# Fitting a nanobody to a MarR-type protein

The surface this nanobody covers is mostly helical, with a short loop alongside, and mixes nonpolar side chains with polar and charged ones. It belongs to an HTH marR-type domain-containing protein from Actinomycetes, and the sequence here may be just one domain of it.

Target: MSPQEELAEDFAQHYVRLGMTTTAARVLGHLLVEPSGRADAPSLAAALGVAKSSMSVALATLETLGLVVRSRPPRERRDSYALGDDAFEKAFASKLPALSSFAALADRGLELAEPDSSSAQRLERMRAFYAFMLREFPKLLDQWQRESVGGQT

Starting nanobody: QVQLVETGGGLVQAGGSLRLSCAASGNTSGIFILGWYRQAPGKQRELVAAITDDGRAFYADSVQGRFTISRDNAKNAVYLQMNSLTPEDTAVYFCNAELDNGLNLFGMEQYWGQGTQVTVSS

All structures and binding effects here come from calculation rather than experiment. Each mutant is built on the current lead, the best design so far, and compared with it. Substitutions are always in the binder. Numbering runs sequentially along each chain and follows no antibody scheme.

## The edges of the interface

Binder G102, in CDR3, only grazes target K95 and A98. What happens when G102F gives it an aromatic ring?

Prediction: Computed binding goes down. The ring rests against target A98, and binder N101 gains a backbone hydrogen bond to target K95. These gains do not explain the decline, though the loop may accommodate a bulky ring poorly.

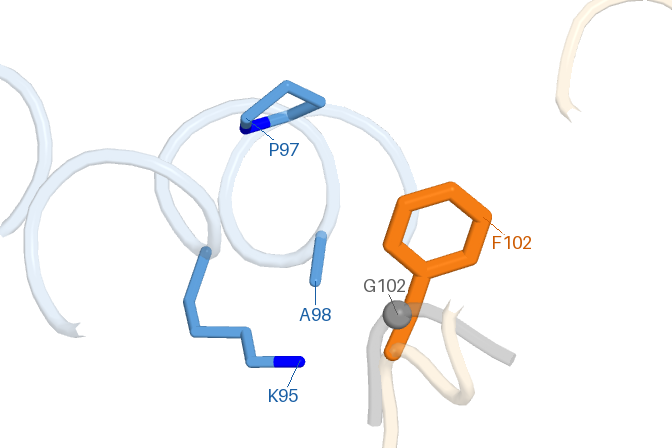
G102F beside target K95, P97 and A98, with the old side chain gray, the new one orange and target residues blue. In every panel, a dashed line is a polar contact in that particular model; the description keeps to bonds found in a majority of the models.

Binder Y59, in CDR2, brushes target S53. Does removing its hydroxyl with Y59F matter?

Prediction: The modelled interaction is about the same. Phenylalanine makes an equally faint contact, suggesting that the hydroxyl contributes little.

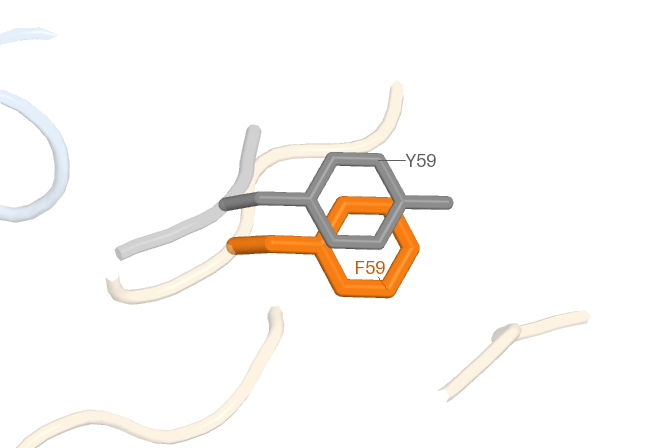
Y59F, with no target residue near enough to be drawn.

Binder Q110, in CDR3, lies just within reach of target T21. How does the nonpolar substitution Q110L fare?

Prediction: Computed binding hardly moves. Leucine settles against target T21, but the closer contact apparently brings little net benefit.

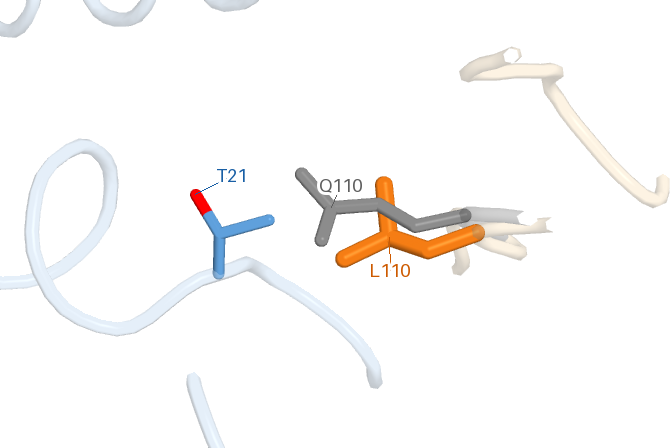
Q110L next to target T21.

## Around the helix from target K52 to L65

Binder I33, in CDR1, lightly touches target V57, A60 and T61, while binder E98, in CDR3, hydrogen-bonds to that threonine. What do I33S and E98I do together?

Prediction: This mutant is a far poorer predicted binder, and it cannot be placed reliably on the target. Serine removes nonpolar bulk and isoleucine cannot supply the side-chain hydrogen bond, so either could be responsible.

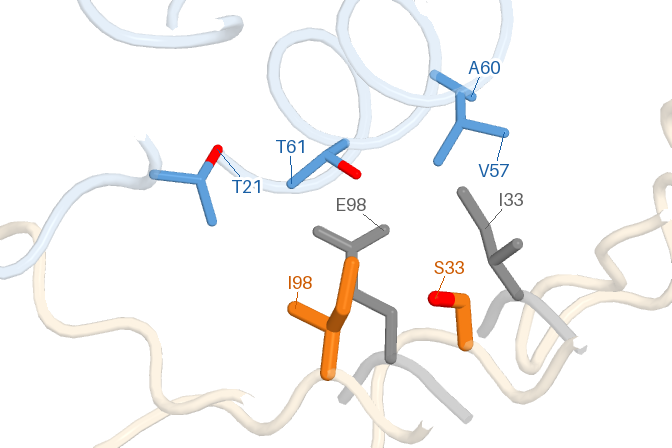
I33S and E98I with target T21, V57, A60 and T61.

Binder D100, in CDR3, lies against target L65 and forms a salt bridge with target K95. What follows from D100G?

Prediction: The modelled interaction gets weaker. Glycine keeps no lasting contact with the target, and the missing charge pair is a likely cause.

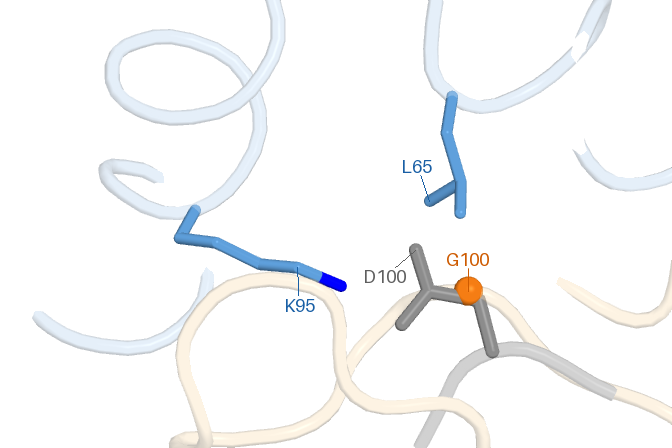
D100G near target L65 and K95.

Binder F58, in CDR2, covers target S56 and A60, and binder N104, in CDR3, skims target L18 and K95. What is the effect of F58S with N104M?

Prediction: The predicted effect is negative. Methionine meets target L18 and G19 and makes a backbone hydrogen bond to target K95, but serine only brushes target S53, S56 and V57. Losing the ring may outweigh what methionine adds.

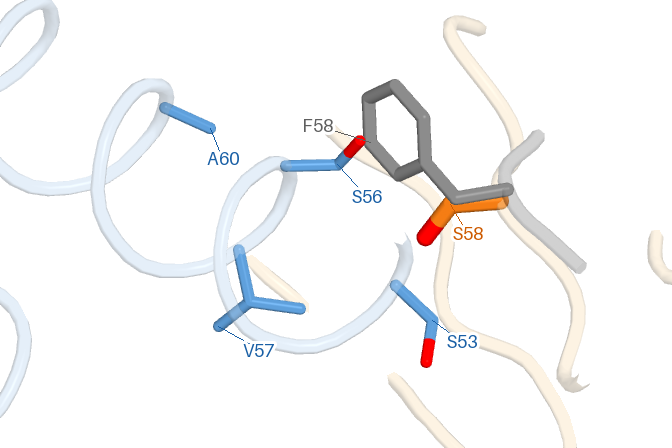
F58S with target S53, S56, V57 and A60.

Binder F32, in CDR1, rests on target T61 and T64. What if F32L accompanies D100G, which removes the aspartate beside target L65 and K95?

Prediction: Computed binding goes down. Leucine contacts target T64 and L65, while glycine scarcely reaches the latter. Binder I33, G102 and N104 gain contacts with target T61, K95 and L18, respectively, but these seemingly cannot replace the salt bridge.

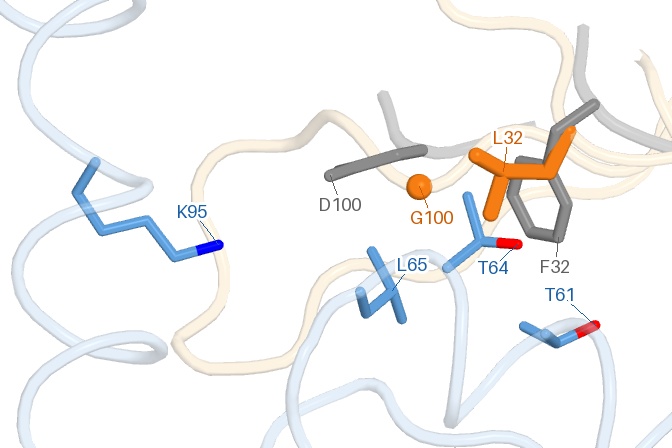
F32L and D100G with target T61, T64, L65 and K95.

Binder A50, in CDR2, makes a glancing contact with target V57. How does the much larger side chain of A50Y fare?

Prediction: The modelled interaction gets far weaker, and no dependable bound arrangement emerges. There is probably too little room for tyrosine against this helix.

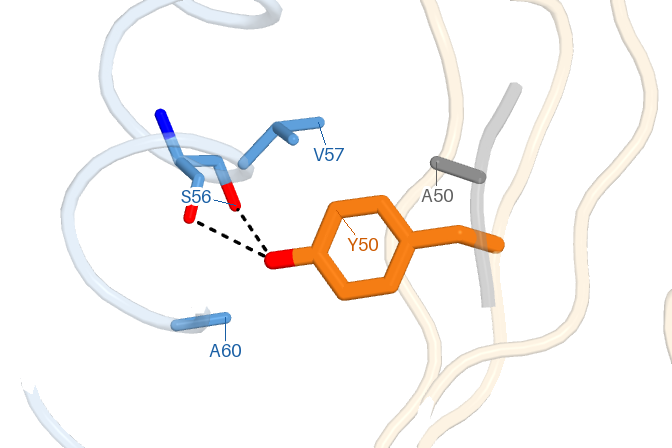
A50Y with target S56, V57 and A60.

## CDR3 and the patch beside target G19 to T21

Binder E109 has no persistent contact with the target. Does reversing its charge with E109K make a difference?

Prediction: The predicted effect is neutral. Lysine also finds no steady partner, which may be why the charge matters little, although binder I33 gains contact with target T61. The starting nanobody is still the current lead.

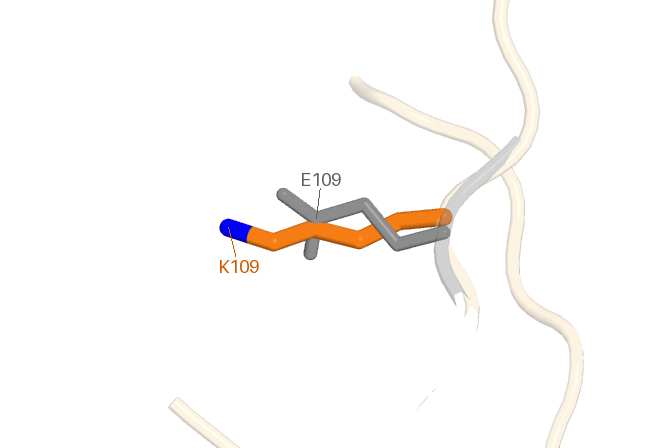
E109K, with no target residue close enough to show.

Binder M108 shares a backbone-to-backbone hydrogen bond with target G19 and touches target M20, T21, T61 and L65. What does the shorter, branched side chain of M108V bring?

Prediction: Computed binding goes up, and this mutant becomes the current lead. Valine keeps the bond to target G19 and the contact with target L65. Having fewer contacts does not explain the gain, but branching close to the backbone may favor the extended shape that presents the hydrogen bond.

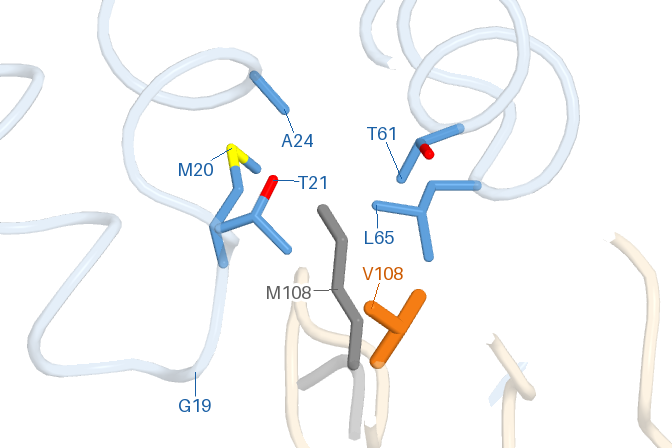
M108V among target G19, M20, T21, T61 and L65.

In the current lead, binder L105 leans on target F92. What happens when L105V shortens it?

Prediction: Computed binding stays about level, so the substitution is not kept. Valine contacts target L67 and A91 instead. Binder F106 gains a backbone hydrogen bond with target M20 and contact with target L28, and binder V108 reaches target T21. This looks like a different fit of similar quality.

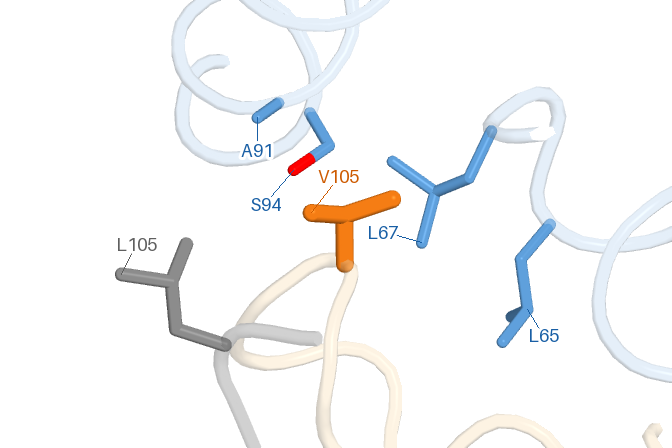
L105V with target L65, L67, A91 and S94, the old binder laid onto the new pose.

Binder L105 thus still touches target F92, while binder G107 skims target L18, G19, M20, L65 and K95. How does L105P combined with G107A compare?

Prediction: The mutant is a better predicted binder, and both substitutions join the current lead. Proline fits against target A91, F92 and K95, and alanine against target G19. Binder N104 trades its hydrogen bond with target K95 for one to the backbone of target L18, binder G102 bonds to that lysine instead, and binder L103 reaches target L99. Both substitutions restrict backbone motion and may help hold CDR3 in shape, though their contributions cannot be separated.

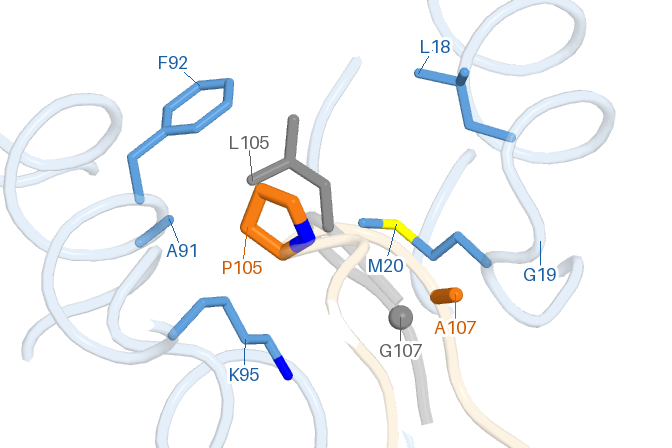
L105P and G107A with target L18, G19, M20, A91, F92 and K95.

Binder F58 now covers target S56, V57 and A60, while binder V108 bonds to target G19 and touches target T21 and L65. What do F58Y and V108L do?

Prediction: The modelled interaction gets weaker. Leucine contacts target T61, T64 and L65 but loses the backbone bond, and tyrosine retains only target S56. Binder F32, G102 and L103 also lose contacts. Leucine may displace the loop, although the added hydroxyl could share the blame.

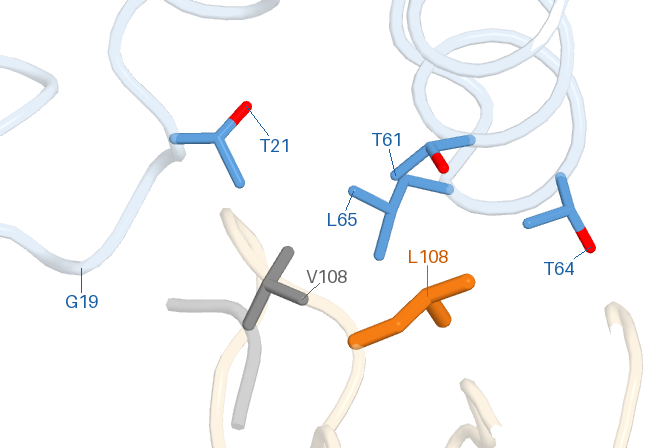
V108L among target G19, T21, T61, T64 and L65.

Binder F106 nestles among target Y15, L18, M20, L67, F88 and F92, with a backbone hydrogen bond to that methionine. Binder I33 touches target A60. What comes of I33M with F106P?

Prediction: Computed binding goes down sharply. Proline touches only target M20, and binder M33 shifts to target V57. Binder P105 gains target S94, but the salt bridge to target K95 is among several contacts lost. Proline has neither an aromatic ring nor a backbone NH, making it the likelier cause, though it is not tested alone.

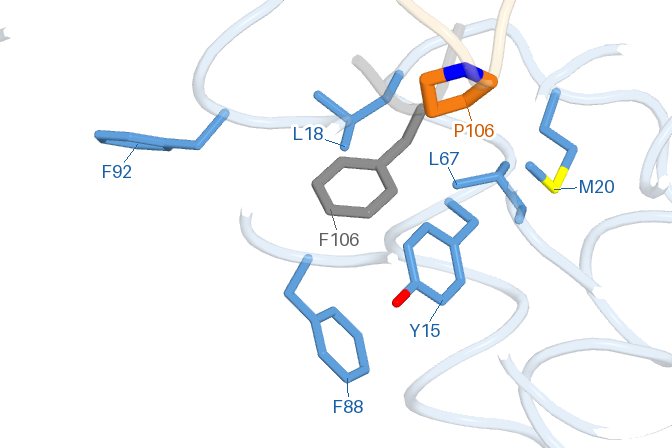
F106P among target Y15, L18, M20, L67, F88 and F92.

## The helices bearing target K95 and V57

The backbone of binder G102 hydrogen-bonds to target K95, and binder L103 touches target A98, L99, F102 and Y130. How do the polar substitutions G102E and L103Q fare?

Prediction: The modelled interaction is essentially unchanged, and the current lead stays. Glutamate grazes target K95 and A98, glutamine keeps only target F102, and binder N101 takes over the backbone bond to the lysine. The leucine's wider contacts appear dispensable, at least in this pairing.

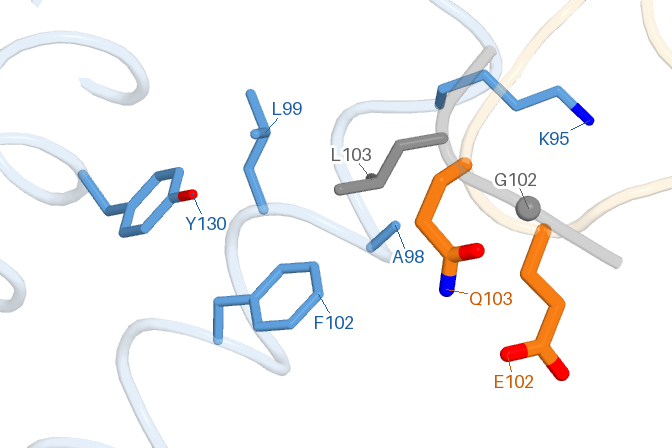
G102E and L103Q with target K95, A98, L99, F102 and Y130.

Binder P105 sits against target A91, F92 and K95, and binder F58 against target S56, V57 and A60. What if P105H is paired with F58Y?

Prediction: The predicted effect is negative. Histidine keeps only target A91, and tyrosine only target S56. Binder G102, L103 and F106 lose their contacts with target K95, L99 and F92, respectively. Histidine may unsettle the loop, but F58Y could also contribute.

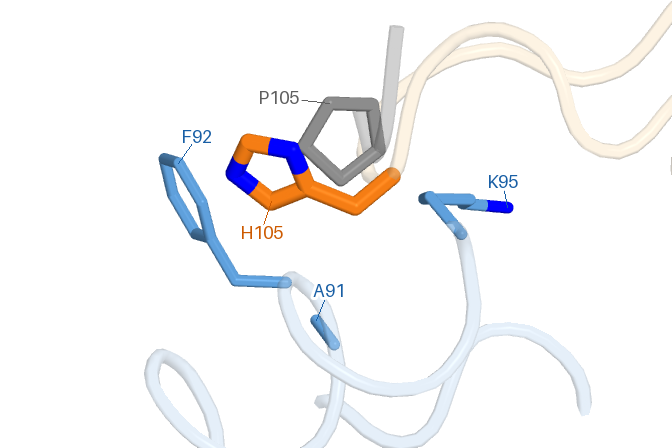
P105H beside target A91, F92 and K95.

Binder I33 and F58 both touch target A60, and the ring also covers target S56 and V57. What happens when I33Y and F58I exchange their aromatic and aliphatic character?

Prediction: This mutant is a poorer predicted binder. Tyrosine meets target V57, and isoleucine meets target S53, S56 and V57. Binder E98 gains packing against target T61, while binder V108 and Q110 lose target T21. Neither new side chain covers target A60, which may explain part of the decline.

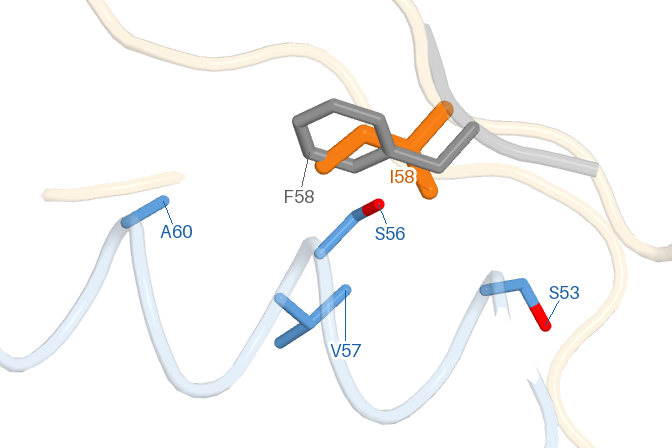
F58I with target S53, S56, V57 and A60.

Binder E98 hydrogen-bonds to target T61, and binder D100 pairs with target K95. What is the result of E98M with D100E?

Prediction: The modelled interaction gets stronger, and both substitutions are kept. Methionine gives up the hydrogen bond and joins binder I33 against target V57. Glutamate preserves the salt bridge and also reaches target T64. The backbone bond to target K95 passes from binder G102 to N101, while binder V108 and Q110 lose target L65 and T21, respectively. Added nonpolar contact with the charge pair intact is a plausible reason, though neither substitution is isolated.

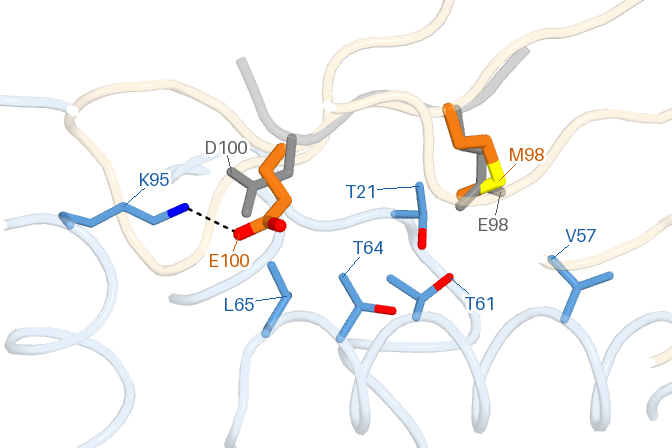
E98M and D100E with target T21, V57, T61, T64, L65 and K95.

## The interface as a whole

The best design carries E98M, D100E, L105P, G107A and M108V, all in CDR3. It is a far better predicted binder than the starting nanobody, and its interface is modelled with confidence.

Final nanobody: QVQLVETGGGLVQAGGSLRLSCAASGNTSGIFILGWYRQAPGKQRELVAAITDDGRAFYADSVQGRFTISRDNAKNAVYLQMNSLTPEDTAVYFCNAMLENGLNPFAVEQYWGQGTQVTVSS

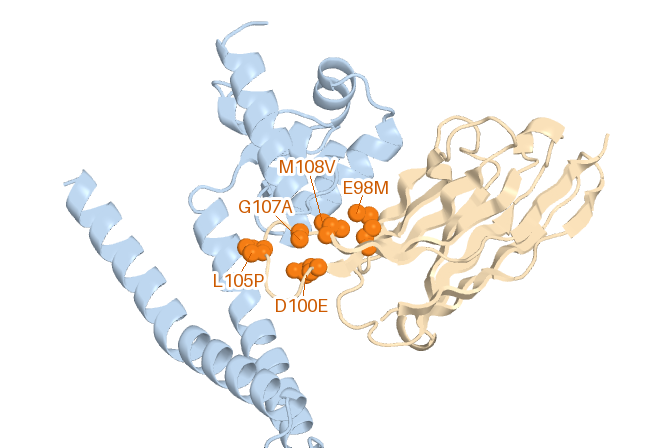
The whole final complex, with the target pale blue, the binder pale orange and side chains that differ from the start as orange spheres.

The predictions favor a CDR3 that places an aromatic ring, binder F106, in the nonpolar patch around target Y15, M20 and F88, and pairs its backbone with target G19 and M20. Compact, conformationally restricted neighbors suit it: valine at binder position 108, and proline at 105 together with alanine at 107. They also favor an acidic side chain at binder position 100 facing target K95, with glutamate there doing well alongside methionine at 98.

Along the helix bearing target V57, the favored binder retains F32, I33 and F58 for nonpolar contact, a small residue at position 50, and R56, never varied, in a salt bridge with target E63. Every mutant replacing binder I33 or F58 is a poorer predicted binder, although each carries a second substitution.

The predictions argue against large rings at binder positions 50 and 102, glycine at 100 and, probably, proline at 106. The substitutions tried at binder positions 59, 109 and 110 make little computed difference. Extra contacts alone are a poor guide, since the favored designs give up some contacts while keeping the aromatic anchor, the backbone pairing and the charge pair with target K95.